# A Nanobody Interface on the ParE Toxin

The most distinctive feature of this site was a single aspartate on a ParE helix, which the starting nanobody held through both hydrogen bonds and charge. The target was the ParE toxin of a type II toxin-antitoxin system from an unclassified *Butyrivibrio*. All structures and binding outcomes described here were computed; nothing was measured.

Target sequence: MNVFEVKATTQAEEQIREIAYHISVTLQAPDAAAAMLDDLDEAFETISKNPERQFLVEEEPWHSEGVRKIKVKNYLVYFWIDIEHAAVQVTGVCYAKRDQKKFLSKMDLH

Starting nanobody sequence: QVQLVESGGGLVQPGGSLRLSCVASGFTSGKGNSNWFRQAPGKEREFVAGVWELVDLTYYADSVKGRFTVSRDDAKNTVYLQMNSLKPEDTGVYYCKRRFGPGSGYLWGQGTQVTVSS

Backbone model:
Amino acid sequence: MNVFEVKATTQAEEQIREIAYHISVTLQAPDAAAAMLDDLDEAFETISKNPERQFLVEEEPWHSEGVRKIKVKNYLVYFWIDIEHAAVQVTGVCYAKRDQKKFLSKMDLH
Amino acid sequence: QVQLVESGGGLVQPGGSLRLSCVASGFTSGKGNSNWFRQAPGKEREFVAGVWELVDLTYYADSVKGRFTVSRDDAKNTVYLQMNSLKPEDTGVYYCKRRFGPGSGYLWGQGTQVTVSS
Repeated sequence: MNVFEVKATTQAEEQIREIAYHISVTLQAPDAAAAMLDDLDEAFETISKNPERQFLVEEEPWHSEGVRKIKVKNYLVYFWIDIEHAAVQVTGVCYAKRDQKKFLSKMDLH
Repeated sequence: QVQLVESGGGLVQPGGSLRLSCVASGFTSGKGNSNWFRQAPGKEREFVAGVWELVDLTYYADSVKGRFTVSRDDAKNTVYLQMNSLKPEDTGVYYCKRRFGPGSGYLWGQGTQVTVSS
């Protein structure tokens, strides 16, 4: 089985930090923050092994550009598959109930 | 196969310090997530502190903020928990729970006892 290296853009890394900080510090729920990071690790393992099985984003231009998503409990993880480097580039992480169209409009792909 | 071994526990007086280690042996690949949990007698296991290696994010339970610090040595596949200003309520068995990236799954160590008493 081919396993893709999972990378994250600077923007996606900061989004993860912001979510974890919000849960741990602002909501005073560090156990929940740790659980969320565990869930993201499991999702990263899934897209590392079977990235092409995840649904494409419906909205253009991201659909045509090959951007995909995986739902992780209350979060969406956006990524695309870098075939040339055998990697998955995670481009965004957000609460699933946020305005996805607005989130995507500000998302960096690199 | 990856195995986790905690060490560094012991008996210490209130106000004292201990440094716990969680050493991974065997093959590891990629960056992962490392957490410390503890369990006092008659209580549920509770989160203490962690680090997600991909983004180098550390985070802490409120009860230990400012007193405990998570750190790591990637060359030794080791995660540390520096525990300062220890209190009797910090007493318990401390476990590490680690994931090393794709294919590793979550692993638990066997735990190391920390006892804080006069």

Residues were numbered sequentially along each chain, not by an antibody scheme. The aspartate was D38 of ParE. In the starting model, binder residues N33 and N35 (CDR1) and Y106 (CDR3) hydrogen-bonded to it, and K97 (CDR3) formed a salt bridge with it. Beside it, binder W52 (CDR2) lay against the greasy target residues I16, L37, L40 and F44 and hydrogen-bonded to D41. Target residues D41, E42 and E45 formed an acidic patch near CDR1 and CDR3, where binder R99 paired with E45.

## CDR loops around D38 and the acidic patch

Step 1 combined three mutations, L57K, K97H and S104V. In CDR2, L57 rested on target residues R17 and L37. In CDR3, K97 held its salt bridge to D38, while S104 only grazed E45. Together, L57K, K97H and S104V were predicted to leave the binder a weaker one, and the starting design stayed the reference. The model gave no reliable pose, so the new contacts could not be read. Placing a charged lysine where leucine had met L37 may have hurt, but the three mutations were not separated.

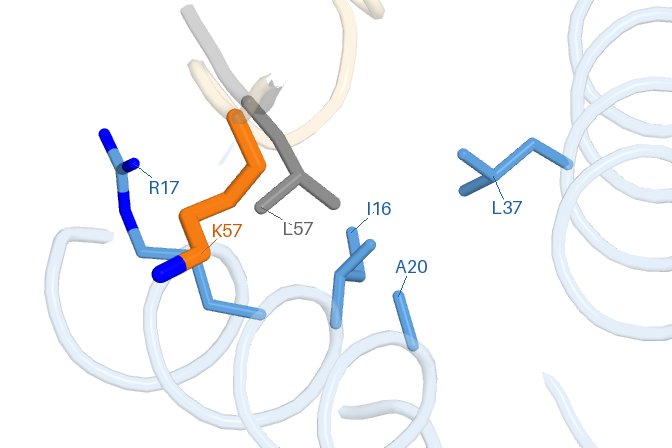
Close-up of L57K laid onto the earlier design's pose, with the old side chain gray, the new one orange, and ParE residues I16, R17, A20 and L37 blue. The close-ups each come from a single predicted structure, whose polar contacts are dashed; the description keeps to bonds found in a majority of the models.

Step 2 made G32R in CDR1. The glycine, with no side chain to offer, had made only slight contact with D41 of the target. The G32R binder was logged as likely far tighter than the reference, and it became the new reference. R32 lay against D41 and E45 and formed salt bridges with both, although W52 lost its contact with I16 and R99 its salt bridge to E45. The likely reason was charge: a positive side chain suited an acidic patch.

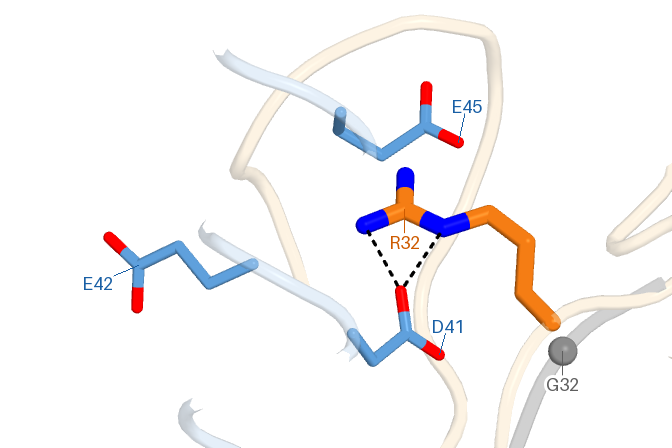
Close-up of G32R, with the old residue gray, the new side chain orange, and ParE residues D41, E42 and E45 blue.

## CDR2 against the helices

Step 3 paired S29Y in CDR1 with V55L in CDR2. S29 had no steady contact with the target. V55 rested on E13 and I16, and its backbone hydrogen-bonded to R17. The binder bearing S29Y and V55L was predicted to underperform the reference by a wide margin, and the reference was kept. Y29 still found no steady contact, while L55 moved to A8 and F44 and lost the backbone bond to R17. R32 also lost its packing against D41 and E45. With two mutations made together, neither could be blamed alone.

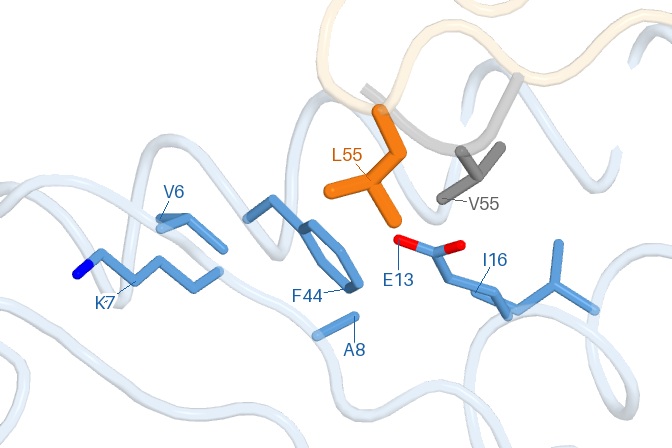
Close-up of V55L, with the old side chain gray, the new one orange, and ParE residues V6, K7, A8, E13, I16 and F44 blue.

Step 4 made Y59Q, also in CDR2, where the tyrosine had covered A34 and L37 of the target. Honestly, the Y59Q mutant looked like a large step backward in the predictions, and the reference did not change. Q59 hydrogen-bonded to S24 and still touched L37, but contact with A34 was gone. Glutamine has no aromatic ring, so it probably covered this nonpolar surface less well, and the new hydrogen bond did not make up the difference.

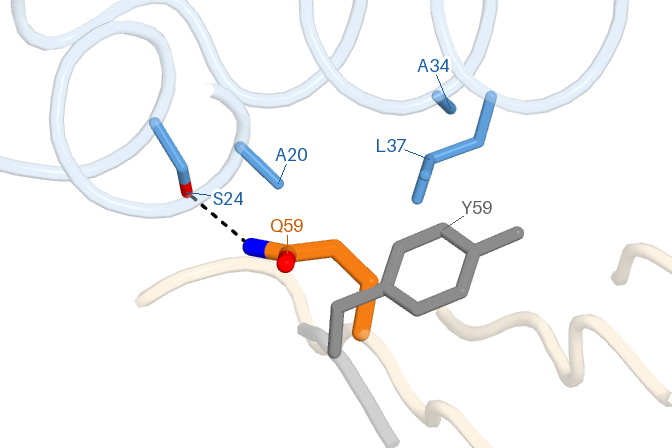
Close-up of Y59Q, with the old side chain gray, the new one orange, and ParE residues A20, S24, A34 and L37 blue.

Step 5 tested V55L alone, against the same valine contacts with E13, I16 and R17. The predicted outcome of V55L was a large loss of binding to the target, so valine stayed in the reference. L55 kept E13 and the backbone bond to R17 but lost I16. Elsewhere, L57 lost L37 and the F47 backbone lost its bond to D31, while R99 gained a salt bridge to D41. The added bulk may have unsettled its surroundings, though these mixed changes did not fully explain so large a drop.

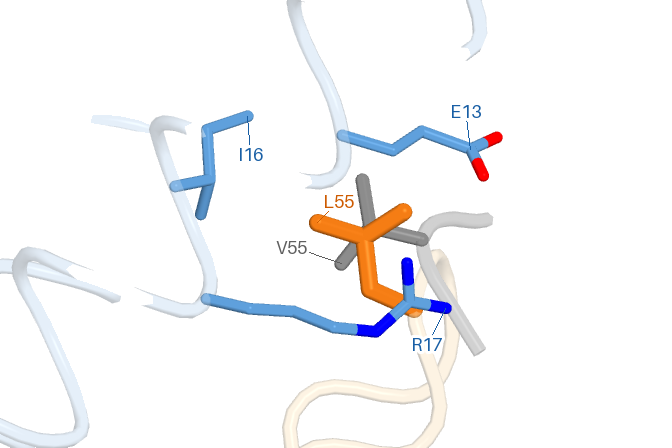
Close-up of V55L, with the old side chain gray, the new one orange, and ParE residues E13, I16 and R17 blue.

Step 6 combined S29Y, V55L and S104G. S29 was still without a steady contact, V55 held E13, I16 and R17, and S104 in CDR3 rested on E42. Predicted affinity for the target after S29Y, V55L and S104G was greatly reduced, and the reference was retained. L55 kept all of the valine's contacts, whereas Y29 and G104 had no steady ones. R32 again lost its packing against D41 and E45. V55L had already been predicted to be harmful alone, so the simplest reading was that the other two mutations did not rescue it.

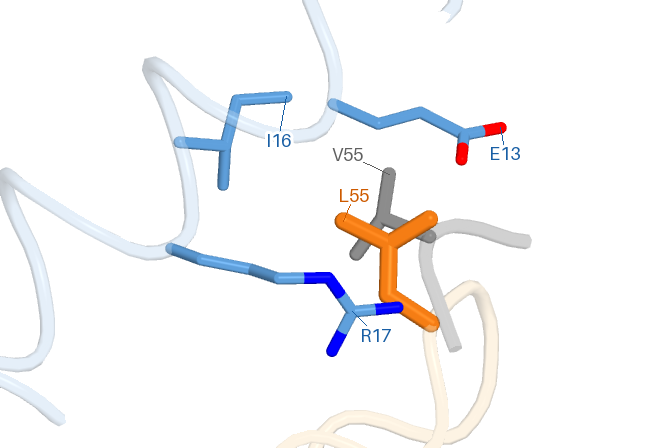
Close-up of V55L in the variant that also carried S29Y and S104G, with the old side chain gray, the new one orange, and ParE residues E13, I16 and R17 blue.

## The CDR1 tip and the center of CDR2

Step 7 made K31L at the tip of CDR1, where the lysine had no steady target contact. K31L was predicted to leave the binder a weaker one, and it was not carried forward. L31 made only marginal contact with D41. N33 gained a side-chain hydrogen bond to the backbone of A34, but R32 lost both its packing and its salt bridge with E45. That lost charge pairing was the likeliest cost.

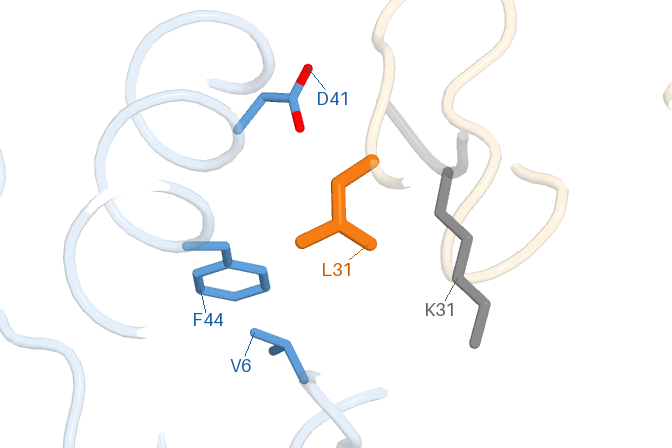
Close-up of K31L with the old binder laid onto the new pose, the old side chain gray, the new one orange, and ParE residues V6, D41 and F44 blue.

Step 8 changed two CDR2 residues, W52Q and V55Y. W52 spanned L37, L40, D41 and F44, and V55 held E13, I16 and R17. The W52Q and V55Y binder was logged as likely far looser than the reference, which stood. No trustworthy pose emerged. Replacing a large aromatic side chain with polar glutamine on a greasy surface was a plausible cause, but V55Y could have contributed.

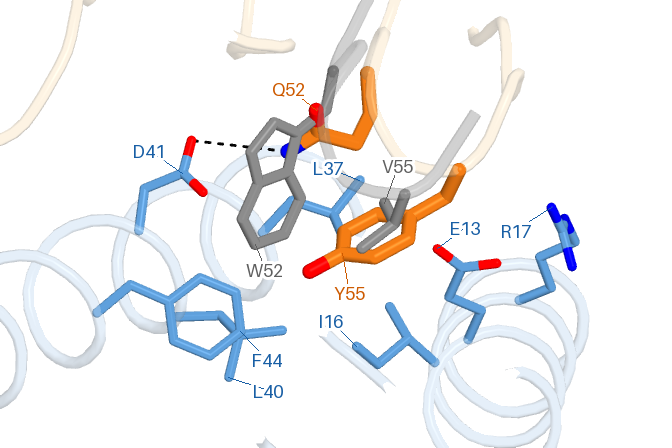
Close-up of W52Q and V55Y, with the old side chains gray, the new ones orange, and ParE residues E13, I16, R17, L37, L40, D41 and F44 blue.

## Position 32 against the acidic patch

Step 9 made R32N, replacing the arginine that formed salt bridges with D41 and E45. The binder bearing R32N was predicted to underperform the reference, so the arginine stayed. N32 hydrogen-bonded to both acids and remained against D41, while R99 gained a salt bridge to D41. Asparagine is neutral, so the likely loss was the charge attraction at position 32.

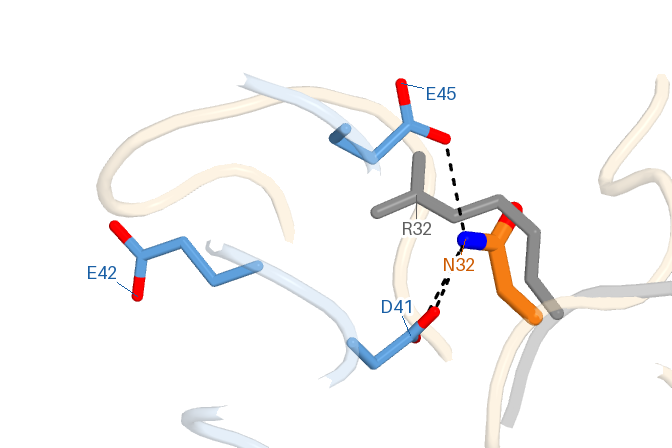
Close-up of R32N, with the old side chain gray, the new one orange, and ParE residues D41, E42 and E45 blue.

Step 10 joined R32Y to V55N, altering the arginine's salt bridges and the valine's contacts with E13, I16 and R17. Honestly, the R32Y and V55N mutant looked like a step backward in the predictions, and the reference was unchanged. Y32 touched only D41. N55 kept E13 and the backbone bond to R17 but lost I16. Neutral tyrosine could not replace the arginine's charge, which may explain part of the loss, but V55N was not tested separately.

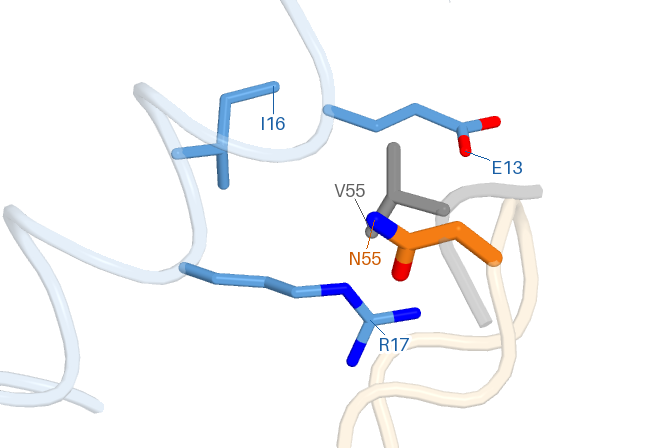
Close-up of V55N, with the old side chain gray, the new one orange, and ParE residues E13, I16 and R17 blue.

Step 11 combined R32H with two CDR3 mutations, P102L and S104D. R32 paired with D41 and E45, P102 sat at the margin near E45 and K49, and S104 rested on E42. The predicted outcome of R32H, P102L and S104D was no real change in binding to the target, and the reference was kept. H32 hydrogen-bonded to D41 but lost E45, L102 stayed marginal, and D104 had no steady contact. R99 gained packing against D41 and E42, which may have offset some of the loss.

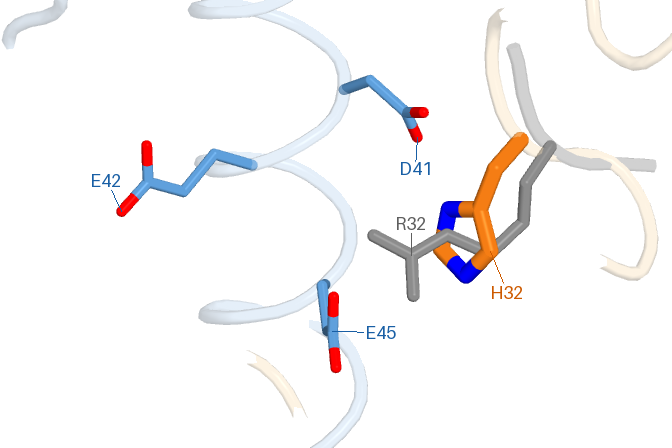
Close-up of R32H, with the old side chain gray, the new one orange, and ParE residues D41, E42 and E45 blue.

## The flanks of CDR2 and CDR3

Step 12 combined L57F in CDR2 with G103F in CDR3. L57 rested on R17 and L37, and the G103 backbone hydrogen-bonded to E45. Predicted affinity for the target after L57F and G103F was reduced, and neither mutation was kept. F57 reached A20 as well as R17 and L37, but F103 lost the backbone bond and only skimmed E42. That lost bond may have contributed, though the contacts did not settle the matter.

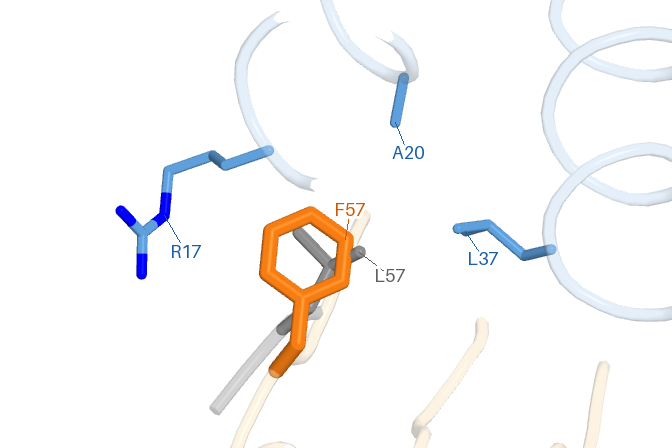
Close-up of L57F, with the old side chain gray, the new one orange, and ParE residues R17, A20 and L37 blue.

Step 13 paired L54F with V55L. L54 lay against V6 and F44, next to V55 with its contacts to E13, I16 and R17. L54F and V55L were predicted to leave the binder a stronger one, and the pair entered the reference. F54 covered V6, K7, A8 and F44, while L55 held E13, I16 and R17 and kept the backbone bond. R32 lost its salt bridge to D41. The larger aromatic ring probably suited the nonpolar surface around F44. V55L alone had been predicted to be harmful, so the gain depended on L54F or on the pairing.

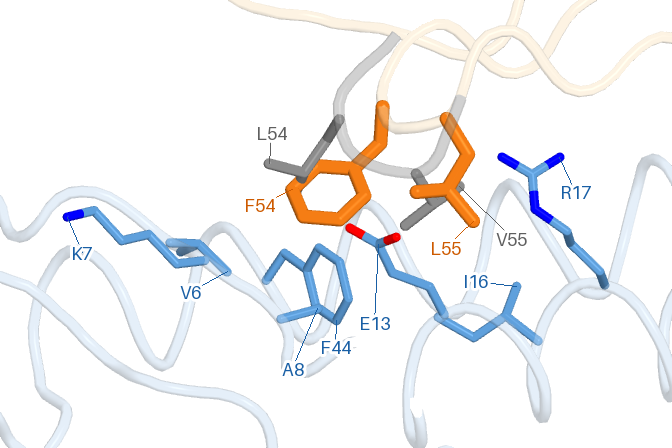
Close-up of L54F and V55L, with the old side chains gray, the new ones orange, and ParE residues V6, K7, A8, E13, I16, R17 and F44 blue.

## The central tryptophan

Step 14 combined W52E with G103H. W52 now covered I16, L37, L40, D41 and F44, with hydrogen bonds to D41 and to the backbone of L37; G103 barely met E42. The W52E and G103H binder was logged as likely far looser than the reference, which was retained. The whole pose shifted, E52 kept only D41 and F44, and H103 had no steady contact. Glutamate beside D41 placed like charges together, the likeliest source of trouble, although G103H was not isolated.

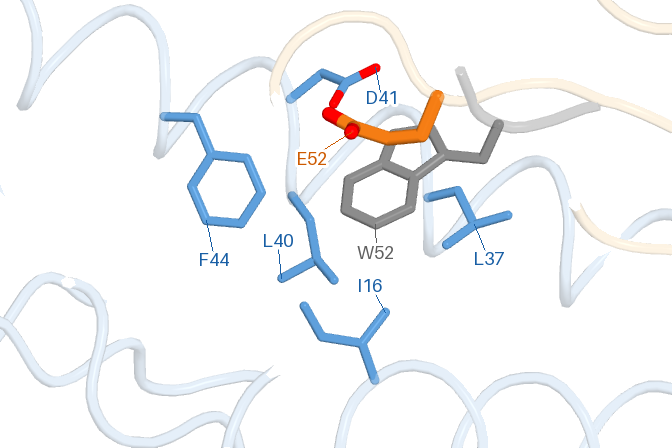
Close-up of W52E, with the old side chain gray, the new one orange, and ParE residues I16, L37, L40, D41 and F44 blue.

Step 15 tried W52Y alone at the same site. The binder bearing W52Y was predicted to underperform the reference, and tryptophan stayed. Y52 kept L37 and the hydrogen bond to D41 but lost I16, L40 and F44. K97 gained a salt bridge to D38. Tyrosine's smaller ring system probably covered too little of the greasy surface.

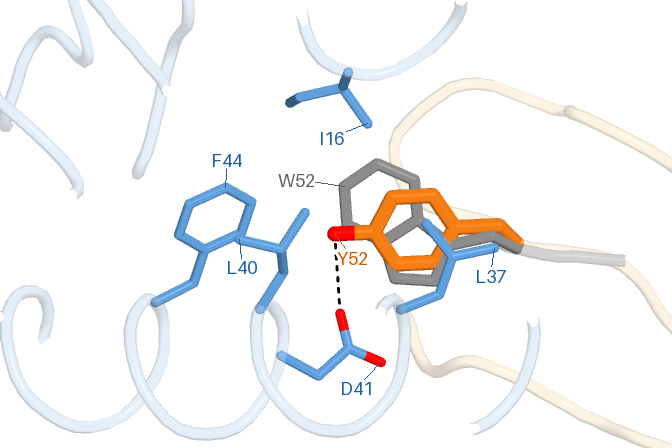
Close-up of W52Y, with the old side chain gray, the new one orange, and ParE residues I16, L37, L40, D41 and F44 blue.

## CDR1 and CDR3 around D38

Step 16 combined K31L in CDR1 with G101S and Y106I in CDR3. K31 and G101 made only faint contact with D41 and E45, respectively, whereas Y106 hydrogen-bonded to D38 and lay against it. Honestly, the K31L, G101S and Y106I mutant looked like an improvement in the predictions, and it became the reference. None of the three new residues had a steady target contact. K97 regained its salt bridge to D38 and Y59 reached A33, while R99 lost its salt bridge to E45. Removing the tyrosine may have left D38 freer to pair with K97, but credit could not be divided.

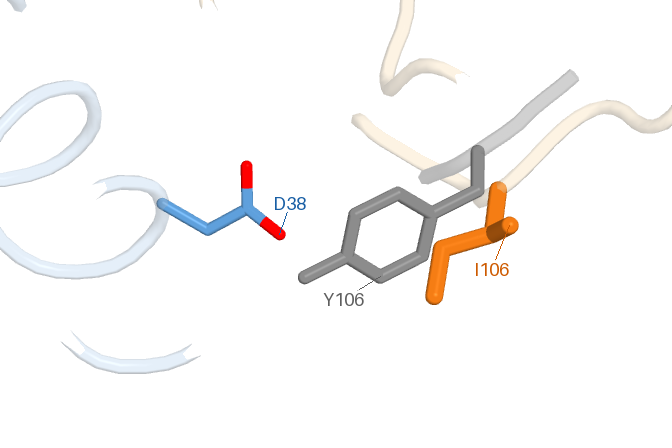
Close-up of Y106I, with the old side chain gray, the new one orange, and ParE residue D38 blue.

## The final interface

The last reference was the best design overall, predicted to bind far better than the start. It carried K31L, G32R, G101S, L54F, V55L and Y106I.

Final nanobody sequence: QVQLVESGGGLVQPGGSLRLSCVASGFTSGLRNSNWFRQAPGKEREFVAGVWEFLDLTYYADSVKGRFTVSRDDAKNTVYLQMNSLKPEDTGVYYCKRRFSPGSGILWGQGTQVTVSS

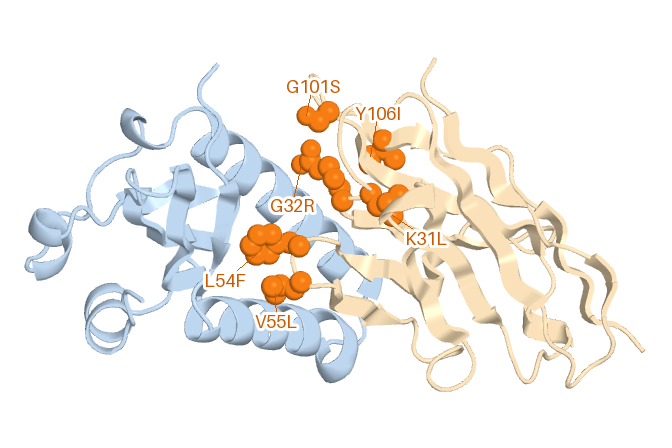
The whole final complex, with ParE pale blue, the nanobody pale orange, and the side chains that differ from the start shown as orange spheres.

## What this target wanted from a binder

The predictions favored a broad aromatic and greasy CDR2 surface. Position 52 wanted tryptophan: tyrosine alone was worse, and glutamine and glutamate fell far behind in combinations. Position 59 wanted an aromatic side chain over A33, A34 and L37. Phenylalanine at 54 with leucine at 55 worked as a pair, but leucine at 55 alone did not. Leucine remained at 57, though its lysine and phenylalanine replacements were tested only alongside other mutations.

Around the acids, the predictions favored positive charge. Arginine at 32 beat both glycine and asparagine in single swaps, although the final model showed no steady contact for it, so its later role was uncertain. K97 paired with D38, and N33 also hydrogen-bonded to that residue. Negative charge near D41 was best avoided, with the caution that W52E was never tested alone. K31L was harmful alone in an earlier reference yet part of a later gain, a reminder that a mutation's predicted value depended on its surroundings.